The target is a nucleotidyltransferase domain-containing protein from Tsukamurella.

Target sequence: MAPGEIIEAIRSAVNQIDGVDAAYIFGSWAARYSGIDGPPPSDIDVLLIGTVERRAASAVSAELTRRLGQDVNTYRVSTQMWESNLPDAFTEDVRAHPLILLLNDFEVAYRDSEVRRIVDESRASSMRIAWKPGPPN

Starting minibinder sequence: MEEKAYEFLDTLRREFPDYYVEIEYFPNDSVFIMTIEKETASGIIRLGRSALYADSPYVDDIFAGAVKRAKRREAQ

This is the structural model for those sequences.
Amino acid sequence: MAPGEIIEAIRSAVNQIDGVDAAYIFGSWAARYSGIDGPPPSDIDVLLIGTVERRAASAVSAELTRRLGQDVNTYRVSTQMWESNLPDAFTEDVRAHPLILLLNDFEVAYRDSEVRRIVDESRASSMRIAWKPGPPN
Amino acid sequence: MEEKAYEFLDTLRREFPDYYVEIEYFPNDSVFIMTIEKETASGIIRLGRSALYADSPYVDDIFAGAVKRAKRREAQ
């Protein structure tokens, strides 16, 4: 299965999780995908940011492992911890290494270089459409 | 892909009639950025600002999921 197909399968699955605000692939799989040399990854590490319940994360991990034929591990972090100026050691480590964006509902992505880069560098070529609510009836 | 942006905006208008809703399409990056927010007396309430990859075979499902999550936040 091509890496892009793996990413899209994971994105589709995490998209269904109640309470997720953002999600990333991290760890060695993300590093290899980003071009950083190292051993082939043995598993796929998925960060779920928000108020995700442990059972929901475990169910998605199990389903993706069966579907992809490769171990998928899910990790849960609160949005508060992820955005903290004083994160725990796990969060600090994850943020310091390559990430693959799966979803982000709150522009936590202004801390994500990819989405910020797109907005900052490509706006002149974008198409923007919007609707503003009218006065109350 | 421009058609899809209008379809997405139509859905956002129907689902969030009291909110400012926006779709910005970046063709060179193959991404939509969707925004759902409203200004209140105490500041801006944002239900979501999400990136959607236009070339994903799951983009419609991913959009629907983002809408569902925003609806849940609206109810809270």

All structures here are computed, and each mutation's effect is inferred from a prediction rather than measured.

## Position 33

Q: What does I33V do in the binder's second strand?

A: It is predicted to diminish binding. Ile33 only grazes the target's Val115 and Val119, while the shorter valine meets target Val108. The lost methyl group may leave this hydrophobic spot less well filled. The starting design remains the parent sequence.

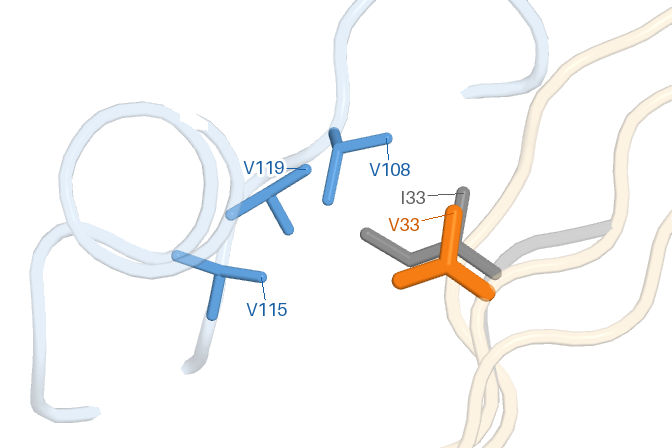
I33V with target Val108, Val115 and Val119; in close-ups, the old side chain is gray, the new one orange and the target's residues blue. In every panel, a dashed line is a polar contact in that particular model; the text counts only contacts that most of the models share.

## Position 27

Q: How does P27D, in the loop after the binder's first strand, fare?

A: This variant is predicted to diminish binding sharply and is dropped. Pro27 brushes target Ser125 and Ser126, whereas aspartate finds no lasting partner. The binder's Glu2 and Tyr6 also lose target Met127, and its Phe26 loses target Ile118. Proline's rigidity may help hold this region in place.

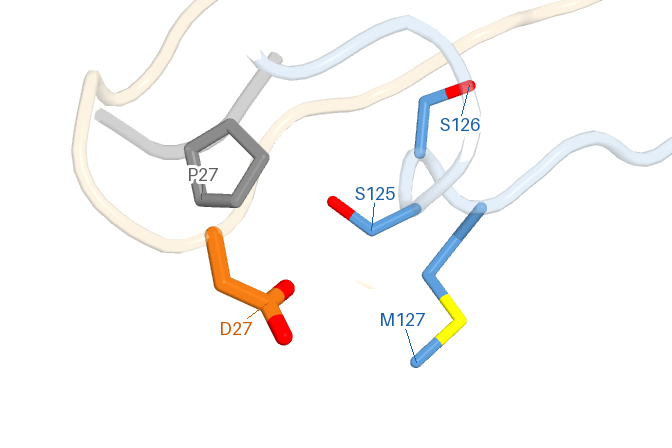
P27D with target Ser125, Ser126 and Met127.

## Position 69

Q: What follows from R69Q in the binder's second helix?

A: The mutation is predicted to diminish binding greatly, so arginine stays. Arg69 hydrogen-bonds to the side chain and backbone of target Asn15, lies against Val20 and forms a salt bridge with Asp105. Glutamine, shorter and uncharged, probably cannot span these partners, though the variant's placement is too uncertain to assign contacts.

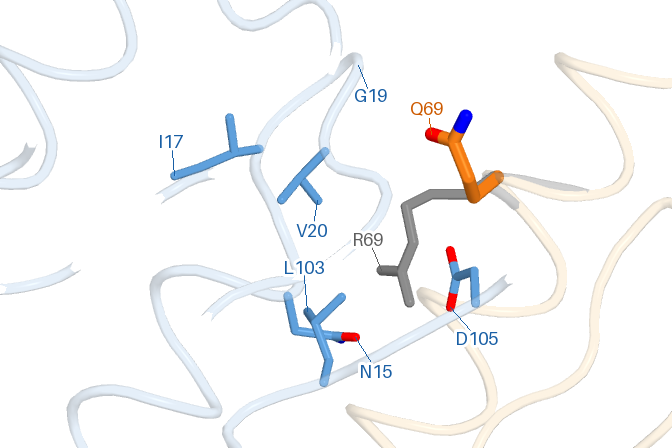
R69Q laid onto the parent's pose, with target Asn15, Val20 and Asp105.

## Position 50

Q: What is the effect of S50N in the binder's third strand?

A: It is predicted to diminish binding and is set aside. Serine and asparagine both hydrogen-bond to target Asp105, but other contacts shift, with binder Phe26 trading target Ile118 for Arg123. The larger side chain may nudge the binder out of its fit.

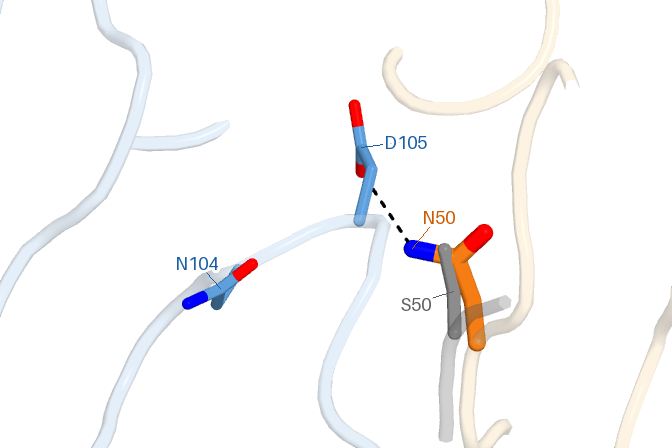
S50N with target Asn104 and Asp105.

## Position 53

Q: What happens with Y53F, further along the third strand?

A: It is predicted to boost binding strongly. Tyr53 rests against target Arg11 and hydrogen-bonds to Glu114. Phenylalanine gives up that bond, keeps Arg11 and gains Leu101, while binder Ala51 forms a backbone hydrogen bond with target Asn104. Without its hydroxyl, the ring seems to settle better against a hydrophobic surface. Y53F joins the parent sequence.

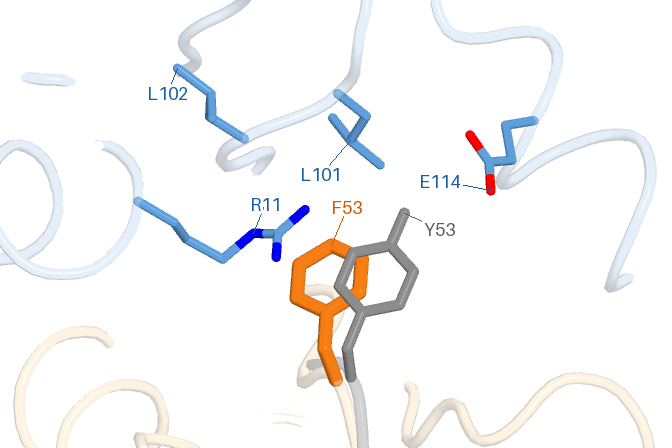
Y53F with target Arg11, Leu101 and Glu114.

## Position 20

Q: How does Y20F in the binder's first strand compare with this parent?

A: Predicted binding is essentially unchanged, and tyrosine stays. Either ring lies against target Ala130 and Lys132, so the hydroxyl appears to add little. The binder's Ala51 loses its bond to target Asn104 without evident cost.

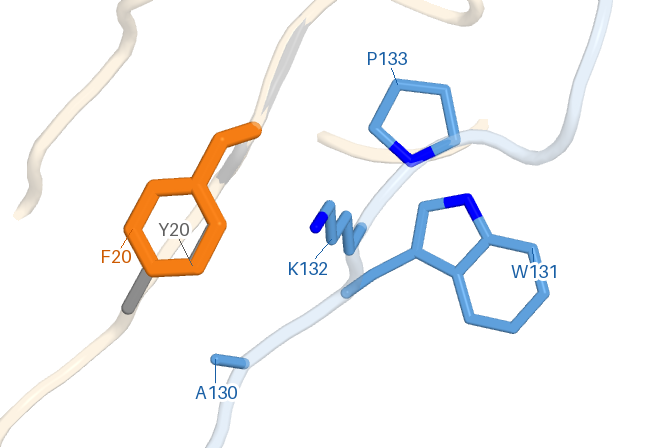
Y20F with target Ala130 and Lys132.

## Position 6

Q: What does Y6R do in the binder's first helix?

A: It is predicted to leave binding about the same and is not adopted. Both tyrosine and arginine contact target Ile129. Arginine's long aliphatic stem can plausibly stand in for the ring.

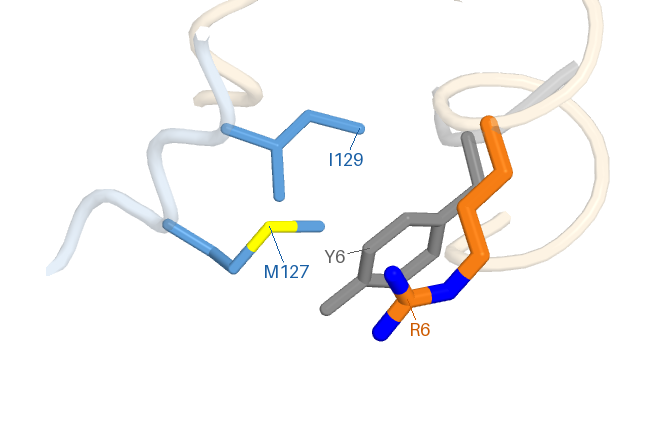
Y6R with target Met127 and Ile129.

## Position 26

Q: What comes of F26L in the binder's first strand?

A: Little change in binding is predicted, so the parent sequence stands. Phe26 covers target Ile118, Val119, Ser122 and Ser126, of which leucine retains only Ser126. The ring's broad contact apparently contributes less than its extent suggests.

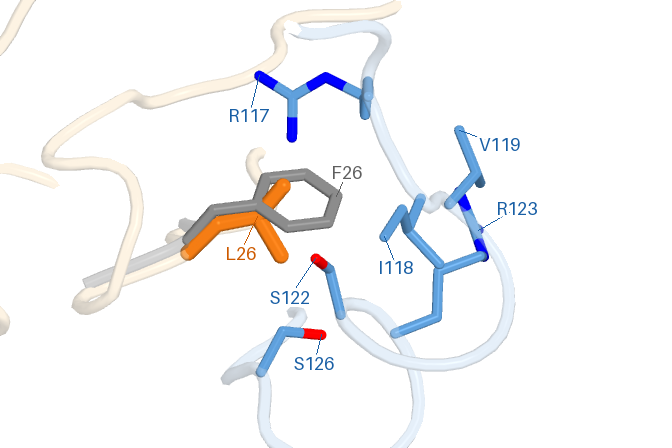
F26L with target Ile118, Val119, Ser122 and Ser126.

## Position 50 again

Q: How does S50T fare in the third strand?

A: Threonine is predicted to diminish binding, and serine is kept. The hydrogen bond to target Asp105 survives, but serine's snug contact with that residue does not. Binder Ala51 loses its bond to target Asn104, though that also happens in neutral variants. As with asparagine, extra bulk is a plausible cause.

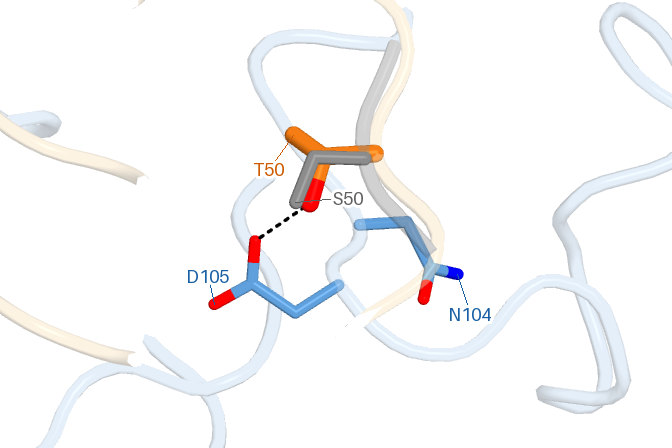
S50T with target Asn104 and Asp105.

## Position 26 again

Q: What about F26M?

A: It is predicted to make no real difference to binding and is not carried forward. Of the ring's target partners, methionine keeps only Val119, while binder Pro27 settles against target Ser125. Together with the leucine variant, this suggests that the site accepts several hydrophobic shapes.

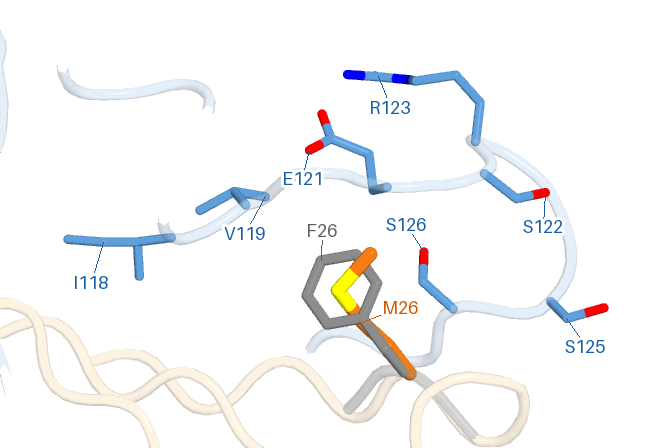
F26M with target Ile118, Val119, Ser122 and Ser126.

## Position 23

Q: What does I23Q do in the middle of the binder's first strand?

A: This mutation is predicted to diminish binding substantially and is discarded. Ile23 pairs with target Ile129 through the backbone and also presses against it. Glutamine preserves only the backbone hydrogen bond. A polar amide likely suits this hydrophobic neighbour poorly, and glutamine is less inclined to form a strand.

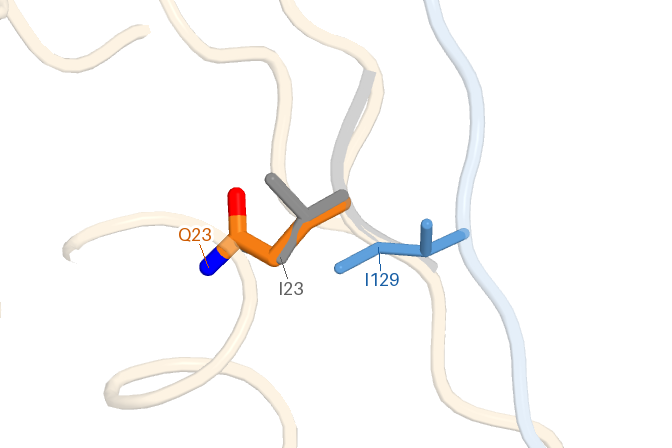
I23Q with target Ile129.

## Position 62

Q: How does I62L in the binder's second helix turn out?

A: It is predicted to boost binding. In the parent, Ile62 contacts target Arg11, whereas leucine reaches both Arg11 and Asn15. Binder Tyr6 also regains target Met127. Leucine's shape may fit the target's helix better, and it generally favors helices more than isoleucine does. The parent sequence now carries Y53F+I62L.

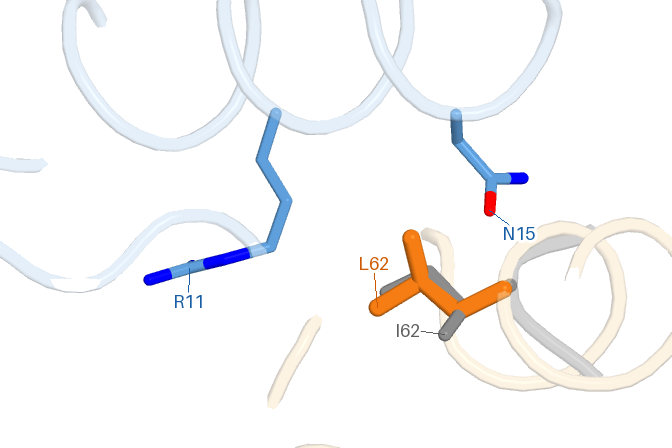
I62L with target Arg11 and Asn15.

## Position 9

Q: What is the effect of L9T in the binder's first helix?

A: Binding is predicted to hold steady, and leucine stays. Leu9 touches target Ile129 and Ala130, while the smaller threonine keeps only Ile129. The Ala130 contact from this position appears dispensable.

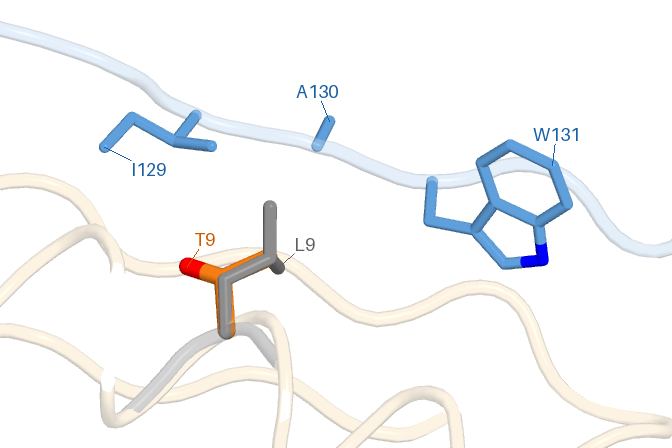
L9T with target Ile129 and Ala130.

## Position 69 again

Q: What happens with R69A?

A: Alanine is predicted to diminish binding severely and is rejected. In this parent, Arg69 lies against target Leu103 as well as engaging Asn15, Val20 and Asp105. A methyl group offers neither the reach nor the charge for that role, which may be why the variant cannot be reliably placed on the target.

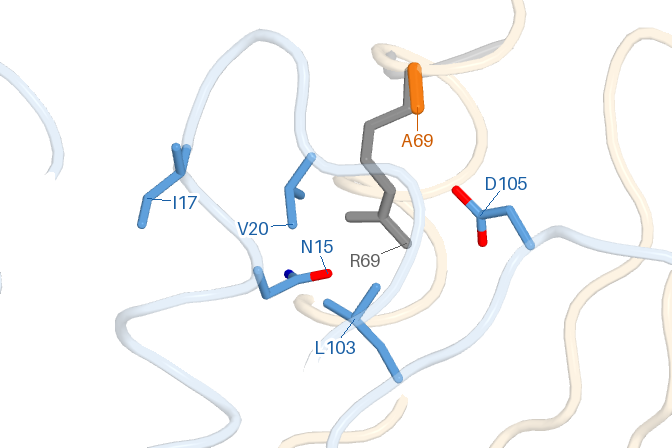
R69A laid onto the parent's pose, with target Asn15, Val20, Leu103 and Asp105.

## Position 49

Q: What does R49Q do in the binder's third strand?

A: It is predicted to leave binding much as it was, so the parent is retained. Glutamine removes a positive charge near target Arg123 and keeps the backbone hydrogen bond to Asp105. The repulsion seems minor, and the backbone probably does the useful work here.

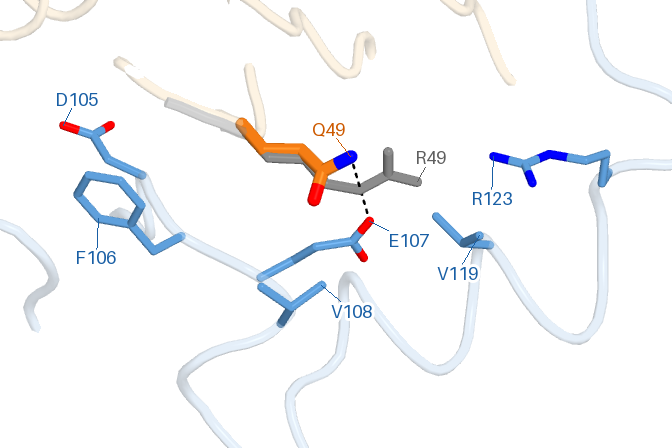
R49Q with target Asp105 and Arg123.

## Position 73

Q: How does R73N, late in the binder's second helix, fare?

A: The variant is predicted to diminish binding markedly and is not kept. Arg73 forms salt bridges with target Asp21 and Asp105, while the short, neutral asparagine only skims Asp105. Binder Arg49 also loses its backbone bond to that residue. This acidic patch appears to need a long, positive partner.

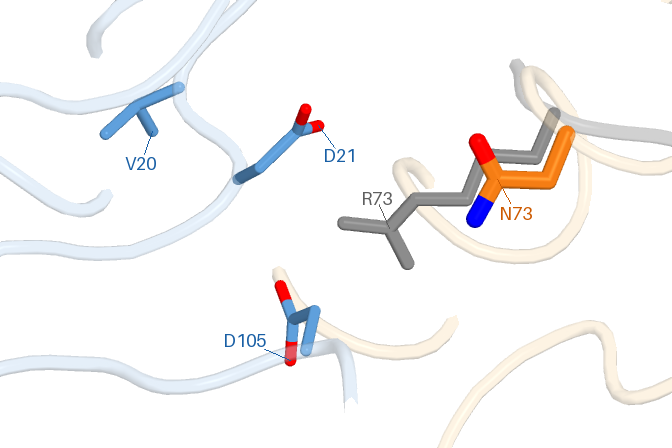
R73N with target Asp21 and Asp105.

## Position 69 revisited

Q: What follows from R69F?

A: It is predicted to diminish binding steeply, and Arg69 remains. Phenylalanine could in principle cover target Val20 and Leu103, but it cannot replace the hydrogen bonds to Asn15 or the salt bridge to Asp105. The modelled placement is again unreliable. Glutamine, alanine and phenylalanine all lack arginine's combination of length and charge, the likely shared cause.

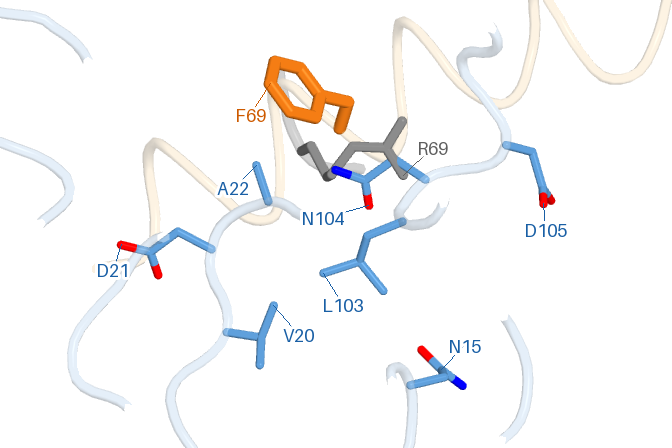
R69F laid onto the parent's pose, with target Asn15, Val20, Leu103 and Asp105.

## The resulting design

The best design carries Y53F+I62L. It is predicted to bind far better than the starting design, with a confidently modelled interface.

Final sequence: MEEKAYEFLDTLRREFPDYYVEIEYFPNDSVFIMTIEKETASGIIRLGRSALFADSPYVDDLFAGAVKRAKRREAQ

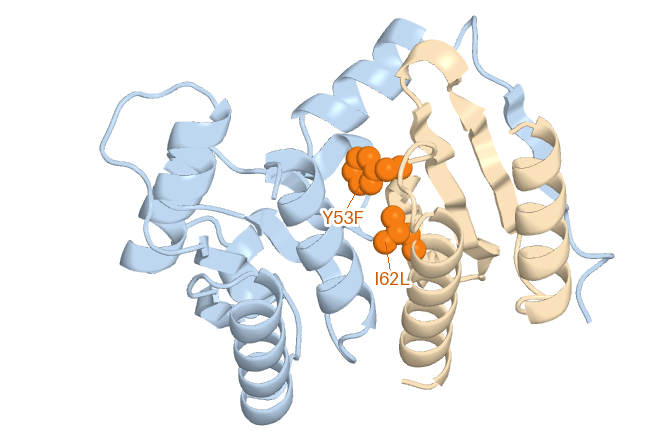
The whole final complex, with the target pale blue, the binder pale orange and the side chains that differ from the start as orange spheres.

## What this target wants

The predictions favor long, positive side chains at binder positions 69 and 73, where arginines meet target Asp105 and, respectively, Asn15 and Asp21. They also favor a first strand that pairs with the target's backbone from Met127 to Trp131, with hydrophobic Ile23 opposite target Ile129 and Pro27 in the following loop.

Near target Arg11, the preferred binder residues are Phe53, which reaches target Leu101, and Leu62, which reaches target Asn15. Position 50 does best with a small serine beside target Asp105, and position 33 with isoleucine rather than valine. Binder positions 6, 9, 20, 26 and 49 tolerate the substitutions tried.

The predictions argue against neutral replacements for Arg69 or Arg73, a polar side chain at 23, aspartate at 27, added bulk at 50 and a hydroxyl on the ring at 53.